# Editing an antibody against an XdhC Rossmann domain

The starting design was an antibody Fv modelled against an XdhC Rossmann domain-containing protein from unclassified Elusimicrobiota. All structures and outcomes here were computed, and none was confirmed by experiment.

Target: MDKKTFVVIVTRGHMLDKECLAAAMKTSAPYIGMIGSRSKVPSAYKFLNKKGLHPEKDKRVYAPIGLNTGGKSPGAIAVSVLAEILAVHHGRDGKHMRL

Starting design: VH: EVQLVESGGGLVQPGGSLRLSCAASGFTFSDFFMHWVRQAPGKGLEWVGAIDSSDGSTNYADSVKGRFTISADTSKNTAYLQMNSLRAEDTAVYYCARGDDYYYSDYLDYWGQGTLVTVSS VL: DIQMTQSPSSLSASVGDRVTITCRASQVIDSYLAWYQQKPGKAPKLLIYAADYLQSGVPSRFSGSGSGTDFTLTISSLQPEDFATYYCQQDYDDLMTFGQGTKVEIK

Predicted starting complex, target first:
Amino acid sequence: MDKKTFVVIVTRGHMLDKECLAAAMKTSAPYIGMIGSRSKVPSAYKFLNKKGLHPEKDKRVYAPIGLNTGGKSPGAIAVSVLAEILAVHHGRDGKHMRL
Amino acid sequence: EVQLVESGGGLVQPGGSLRLSCAASGFTFSDFFMHWVRQAPGKGLEWVGAIDSSDGSTNYADSVKGRFTISADTSKNTAYLQMNSLRAEDTAVYYCARGDDYYYSDYLDYWGQGTLVTVSS
Amino acid sequence: DIQMTQSPSSLSASVGDRVTITCRASQVIDSYLAWYQQKPGKAPKLLIYAADYLQSGVPSRFSGSGSGTDFTLTISSLQPEDFATYYCQQDYDDLMTFGQGTKVEIK
Repeated sequence: MDKKTFVVIVTRGHMLDKECLAAAMKTSAPYIGMIGSRSKVPSAYKFLNKKGLHPEKDKRVYAPIGLNTGGKSPGAIAVSVLAEILAVHHGRDGKHMRL
Repeated sequence: EVQLVESGGGLVQPGGSLRLSCAASGFTFSDFFMHWVRQAPGKGLEWVGAIDSSDGSTNYADSVKGRFTISADTSKNTAYLQMNSLRAEDTAVYYCARGDDYYYSDYLDYWGQGTLVTVSS
Repeated sequence: DIQMTQSPSSLSASVGDRVTITCRASQVIDSYLAWYQQKPGKAPKLLIYAADYLQSGVPSRFSGSGSGTDFTLTISSLQPEDFATYYCQQDYDDLMTFGQGTKVEIK
């Protein structure tokens, strides 16, 4: 994967998600997002830390994926993910446009 | 059909040890967290801890850290709760429960029947 | 620790009544809250997750609402089989915490 590749990890398998995150961290991808709950993300990080990987220190890693928009429907989640990806792609902070 | 069956409860003296088992069936064991939740007689629910069945990563309530250990054997689809240095206040029905998630949220969607642990002289 | 406080501790109501149980968190927990039903001598059963999502197989008379710190479980028309104790549970941090429970008795 190169600097134009955005990695999104959205599997239901706990081990598969961890393996995908480890693999993506070895690439030059500018964005690595992983879906996860407030229990799955810390668990994945503990596993990778034991293998010498530090996703919590990698600025490219966004887990749980997406902006905190408060939406819980599948469509609202997709919007939060795409908004985060766009903000990272354009070097923006995702803050309000409001004056 | 998801089923969880606890076993290993019984009477034990203070300072003693006991190991509980939670046999799981009807789902891919390594795809879920397994939780232990206890309920003292006439009291509410208290979370004890959890294990990620895929890799053995654990987390514990402060009240049991250092005394209780959660483990799992994926070849047997079984989670375990090893309880050491037991105290009278550990007397409870111990439930195992499957942890599932929806996006950011975690919840306990299937529970076993519970097994009683009594810590008494 | 995030403390979860339920109100009331117990209530009595007639079949057909609208019943409301509240749960308050000691800090903002967004929508990271579940509701469970427990009948005497039985394991708890999940009713609602993510504050307002109804678990499969749960009757539609049950609903959840709220976000932030204040949450509500509503039974729109109480049935005899709804006699139980109800618990809320936060999952905002990785240390699950339950409310103390609300006992619902049918008159």

Numbering runs sequentially along each chain, without an antibody scheme. Heavy-chain D52 and D55 paired with target K18, heavy-chain D100 and D101 with target R12, and light-chain D52 with target K72. Heavy-chain Y102, Y103 and Y104, in CDR-H3, lay across target I35, P64 and I77, while light-chain Y32 and Y92 rested against target R38.

## 1. Heavy-chain 30 and 54, light-chain 52

With heavy-chain S to Y at position 30 and S to M at position 54, plus light-chain D to W at position 52, the variant was predicted to bind far worse. Heavy-chain S54 had hydrogen-bonded to target K18, and light-chain D52 had formed a salt bridge with target K72. Greasy replacements suit neither lysine's charge, though no reliable pose emerged to show what happened.

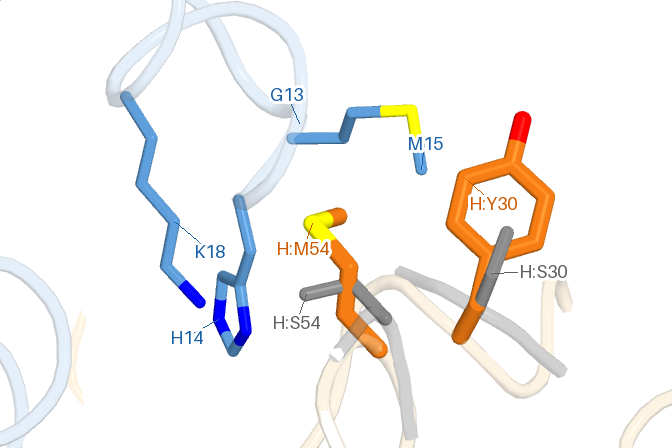
Heavy-chain S to Y at position 30 and S to M at position 54 near target H14, M15 and K18, with old side chains gray, new ones orange and target residues blue. Here and below, any dashes link polar atoms that lie close in one sampled model; the text counts only contacts that most of the models share.

## 2. Heavy-chain 105, light-chain 94

Heavy-chain S to G at position 105 and light-chain D to K at position 94 together severely impaired predicted binding. The original residues only grazed target S37 and R38, respectively, so lost contacts explain little. Glycine may have loosened CDR-H3, but the variant's placement was too uncertain to tell.

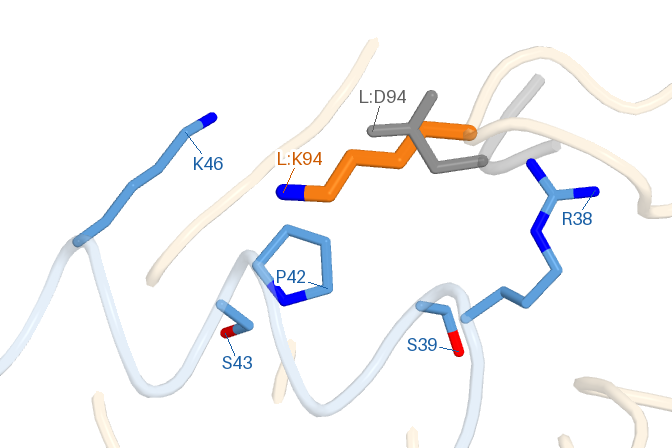
Light-chain D to K at position 94, near target R38, S39 and P42.

## 3. Heavy-chain 100, light-chain 30

Carrying heavy-chain D to S at position 100 and light-chain D to R at position 30, the binder was expected to engage the target far less strongly than the running best. It could not be placed confidently. Serine cannot keep D100's salt bridge to target R12, and arginine added positive charge, near target N68, against an already basic surface.

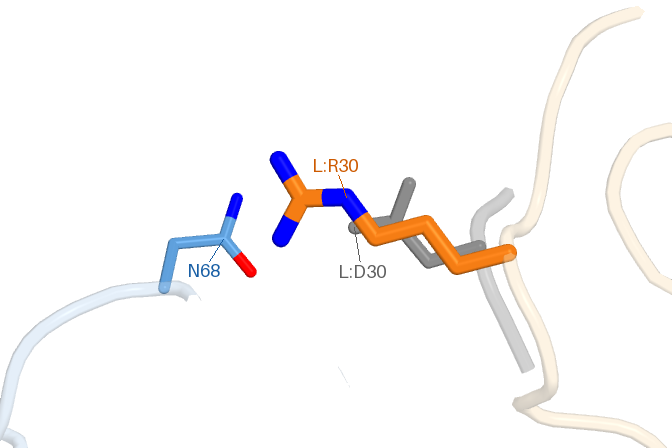
Light-chain D to R at position 30, beside target N68.

## 4. Heavy-chain 54 and 55, light-chain 92

This variant combined heavy-chain S to H at position 54 and D to N at position 55 with light-chain Y to K at position 92, and badly underperformed the running best in prediction. No dependable pose resulted. The heavy-chain edits altered partners of target K18, while the new lysine replaced a ring lying against target R38, plausibly bringing like charges together.

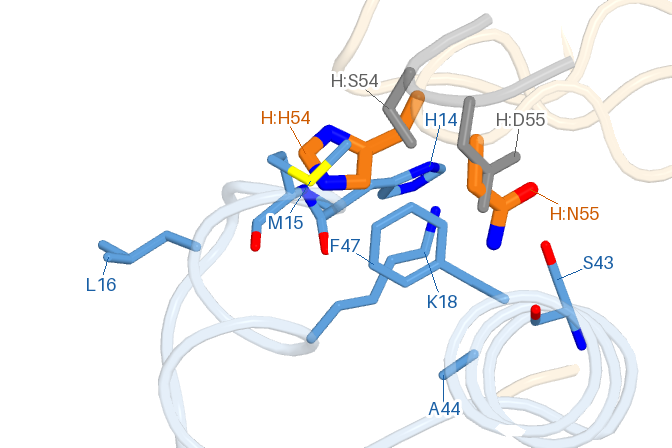
Heavy-chain S to H at position 54 and D to N at position 55 near target M15, K18 and F47, with the variant laid onto the earlier pose.

## 5. Heavy-chain 100, 101 and 106

For heavy-chain D to G at position 100, D to L at position 101 and D to G at position 106, the computed verdict was a large impairment. These aspartates had held target R12 through salt bridges and target S37 and S39 through hydrogen bonds. None of the new side chains could do either, and the model found no convincing arrangement.

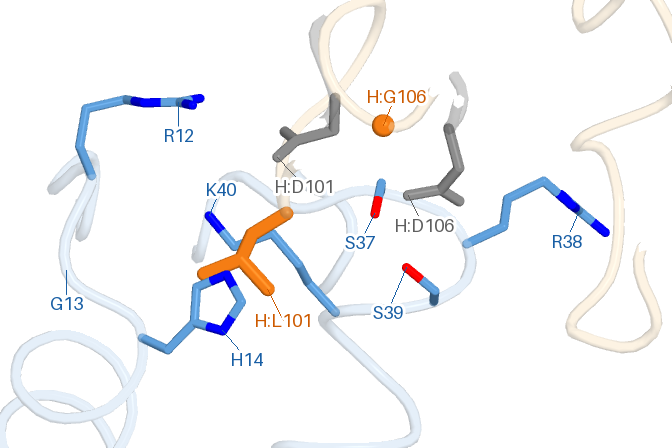
Heavy-chain D to L at position 101 and D to G at position 106 near target R12, S37 and S39, with the variant laid onto the earlier pose.

## 6. Heavy-chain 101 and 105, light-chain 50

The sequence containing heavy-chain D to W at position 101 and S to R at position 105, plus light-chain A to G at position 50, was modelled as binding more loosely. W101 traded the bridge to target R12 for packing on H14, M34, I35, G36 and K40. R105 found no lasting partner, and G50 kept its backbone bond to target K72. The pose shifted and heavy-chain D31 and D52 lost contacts with target H14, suggesting the bulkier side chains came at their neighbours' expense.

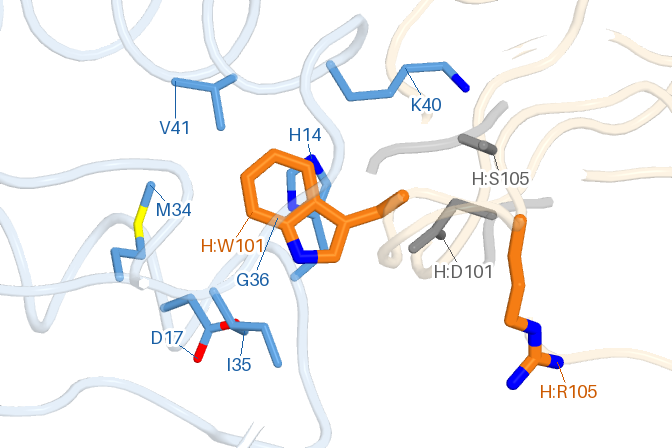
Heavy-chain D to W at position 101 and S to R at position 105 near target H14, I35 and K40, with the old binder laid onto the new pose.

## 7. Heavy-chain 104, light-chain 92

With heavy-chain Y to L at position 104 and light-chain Y to F at position 92, predicted binding was about equal, so the starting design remained the running best. L104 lost a hydrogen bond to the backbone of target I65 but still packed on P64, and F92 still lay against target R38. Packing may matter more here than the tyrosine hydroxyls.

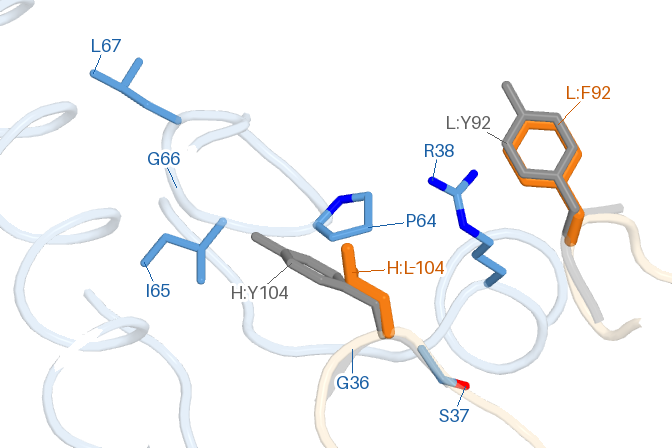
Heavy-chain Y to L at position 104 and light-chain Y to F at position 92, near target R38, P64 and I65.

## 8. Heavy-chain 54 and 101, light-chain 92

Heavy-chain S to D at position 54 and D to E at position 101, with light-chain Y to F at position 92, impaired predicted binding. D54 bonded to the backbone of target M15 instead of K18, and the longer E101 paired with target K40 instead of R12. F92 kept its contacts and had been tolerated in variant 7, making the heavy-chain edits likelier causes.

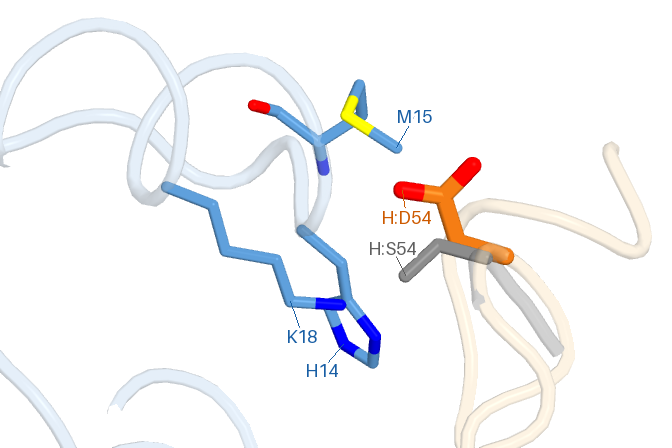
Heavy-chain S to D at position 54, near target H14, M15 and K18.

## 9. Heavy-chain 31, 102 and 103

Given heavy-chain D to T at position 31, Y to H at position 102 and Y to L at position 103, the binder was predicted to engage far less strongly. D31 had made a backbone bond to target H14, and the tyrosines had covered target I35, K72 and I77. Shrinking both may have left that patch poorly covered, although no trustworthy pose was obtained.

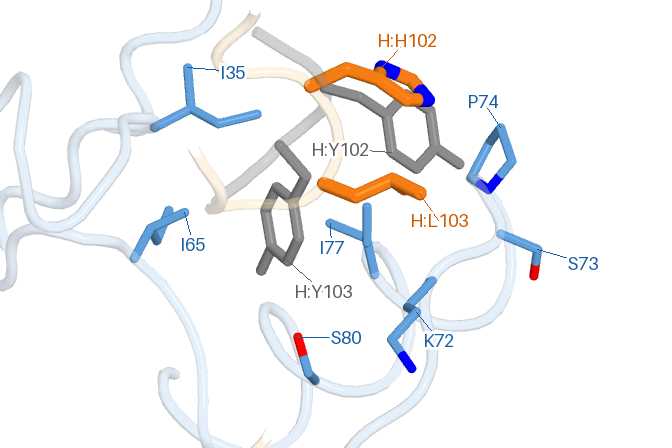
Heavy-chain Y to H at position 102 and Y to L at position 103, near target I35, K72 and I77.

## 10. Heavy-chain 57 and 99, light-chain 94

With heavy-chain S to D at position 57 and G to L at position 99, plus light-chain D to R at position 94, the binder outperformed the running best in prediction. All were carried forward. S57 had only brushed target K46, whereas D57 formed a salt bridge with it. Heavy-chain L99 and light-chain R94 touched the target only lightly. The bridge is the most obvious explanation, but it was not tested alone.

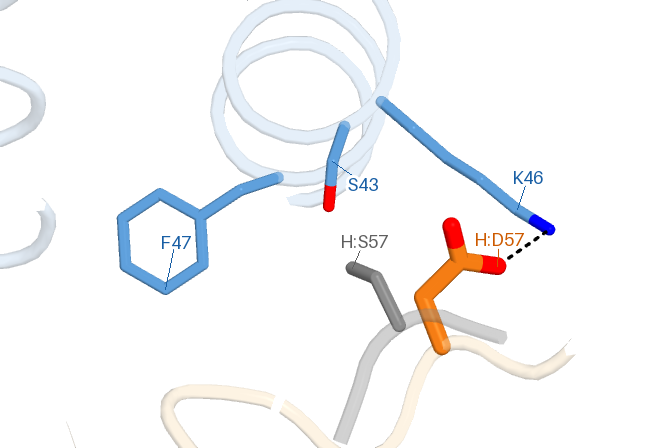
Heavy-chain S to D at position 57, near target S43, K46 and F47.

## 11. Heavy-chain 103, light-chain 96

For heavy-chain Y to R at position 103 and light-chain M to F at position 96, the computed verdict was improvement, and this became the running best. Y103 had packed on target I77. R103 instead bonded to the backbone of target K72, taking over from heavy-chain Y102, while heavy-chain Y104 moved onto I77. Light-chain F96 just reached target S39, where methionine had made no stable contact. Either edit could account for the gain.

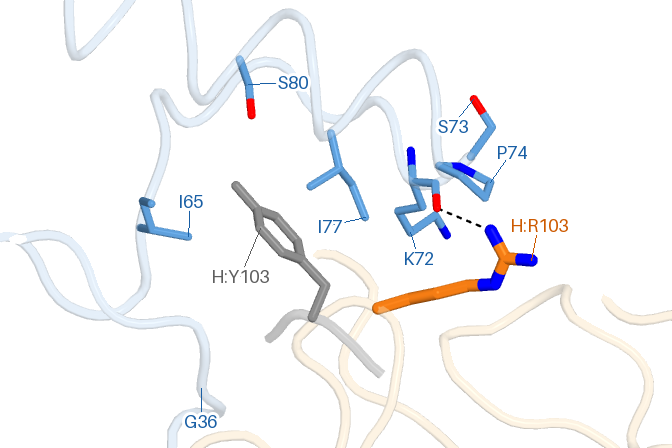
Heavy-chain Y to R at position 103, near target K72, P74 and I77.

## 12. Heavy-chain 101 and 105

The sequence containing heavy-chain D to N at position 101 and S to V at position 105 was expected to bind much more loosely. In the running best, D101 now bridged to target K40, and neutral asparagine kept a hydrogen bond without the charge pairing. V105 skimmed target S37 as serine had, though its branched shape may have strained the loop.

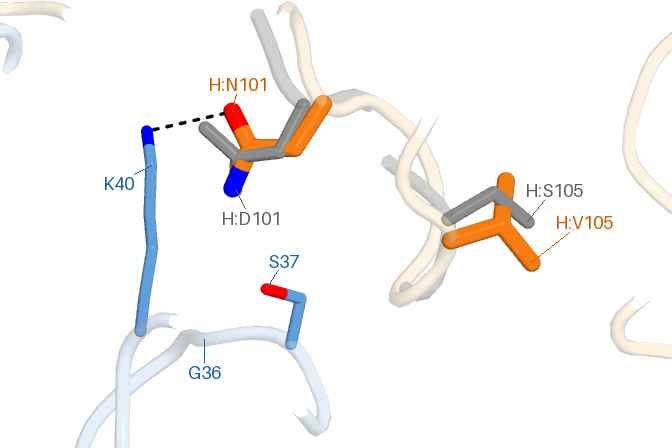
Heavy-chain D to N at position 101 and S to V at position 105, near target S37 and K40.

## 13. Heavy-chain 103 and 105

With heavy-chain R to Y at position 103 and S to Y at position 105, the variant was predicted to bind better, and both edits were kept. The restored Y103 left target K72 to pack on I35, P74 and I77. Y105 lay against K72, which serine had not reached, and heavy-chain Y102 regained its bond to that lysine's backbone. The rings seemingly shared the work, covering both the hydrophobic patch and the lysine.

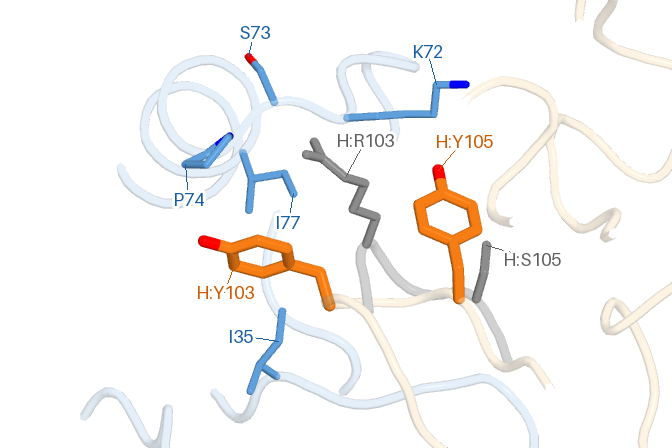
Heavy-chain R to Y at position 103 and S to Y at position 105, near target I35, K72, P74 and I77.

## 14. Heavy-chain 33 and 105

Heavy-chain F to A at position 33 and Y to V at position 105 sharply impaired predicted binding. F33 had packed on target H14, K40 and S43, whereas alanine hardly reached H14. V105 gave up the contact with target K72. Both edits removed a packing ring, and valine had also featured in variant 12, so the loss cannot be assigned to position 33 alone.

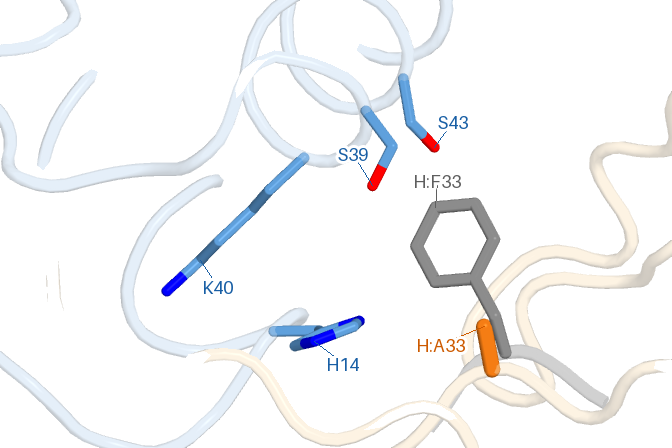
Heavy-chain F to A at position 33, near target H14, K40 and S43.

## 15. Heavy-chain 53, light-chain 94

Carrying heavy-chain S to T at position 53 and light-chain R to Y at position 94, the binder was modelled as engaging about as strongly as the running best, which stayed in place. Neither residue at position 53 held a target contact. Y94 kept arginine's packing on target S39 but not P42, suggesting that positive charge was not essential there.

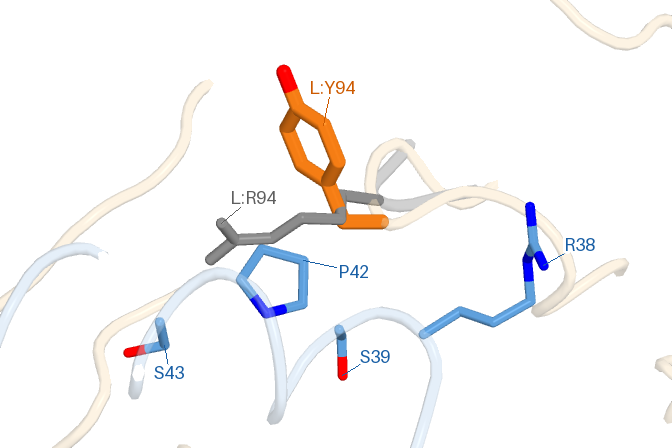
Light-chain R to Y at position 94, near target S39 and P42.

## 16. Heavy-chain 33, light-chain 32

With heavy-chain F to Y at position 33 and light-chain Y to Q at position 32, the binder performed like the running best in prediction, and neither edit was kept. Y33 still packed on target H14 and K40 and now hydrogen-bonded to S43, while Q32 let go of target R38. The effects may have cancelled, or both may have been small.

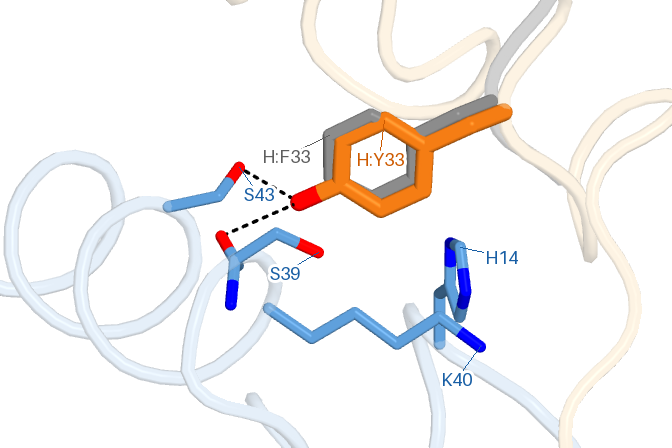
Heavy-chain F to Y at position 33, near target H14, K40 and S43.

## What this target wants

Variant 13 was the overall best, with a confidently modelled interface and far better predicted binding than the start. It retained heavy-chain D57, L99 and Y105 and light-chain R94 and F96.

Final design: VH: EVQLVESGGGLVQPGGSLRLSCAASGFTFSDFFMHWVRQAPGKGLEWVGAIDSSDGDTNYADSVKGRFTISADTSKNTAYLQMNSLRAEDTAVYYCARLDDYYYYDYLDYWGQGTLVTVSS VL: DIQMTQSPSSLSASVGDRVTITCRASQVIDSYLAWYQQKPGKAPKLLIYAADYLQSGVPSRFSGSGSGTDFTLTISSLQPEDFATYYCQQDYDRLFTFGQGTKVEIK

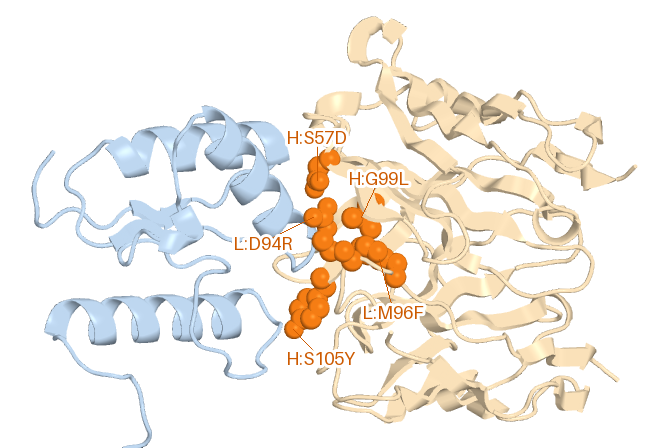
The final complex, with the target pale blue, the binder pale orange and side chains that differ from the start as orange spheres.

The predictions favor acids facing the target's lysines: heavy-chain D52 and D55 at K18, D57 at K46 and D101 at K40, and light-chain D52 at K72. They also favor small hydrogen-bonding side chains, with heavy-chain S54 at target K18 and heavy-chain D106 at target S37 and S39.

Between those polar contacts, they favor large packing residues. Heavy-chain Y103 and Y104 covered target I35, P64, P74 and I77, with Y102 and Y105 at K72, although leucine was tolerated at 104. An aromatic ring suited heavy-chain 33 against target H14 and K40, and light-chain 92 against target R38.

Although edits always came in groups, the predictions argue against stripping acids from CDR-H3, replacing heavy-chain S54 or D101 (even with glutamate), placing valine at heavy-chain 105, or shrinking several interface rings at once.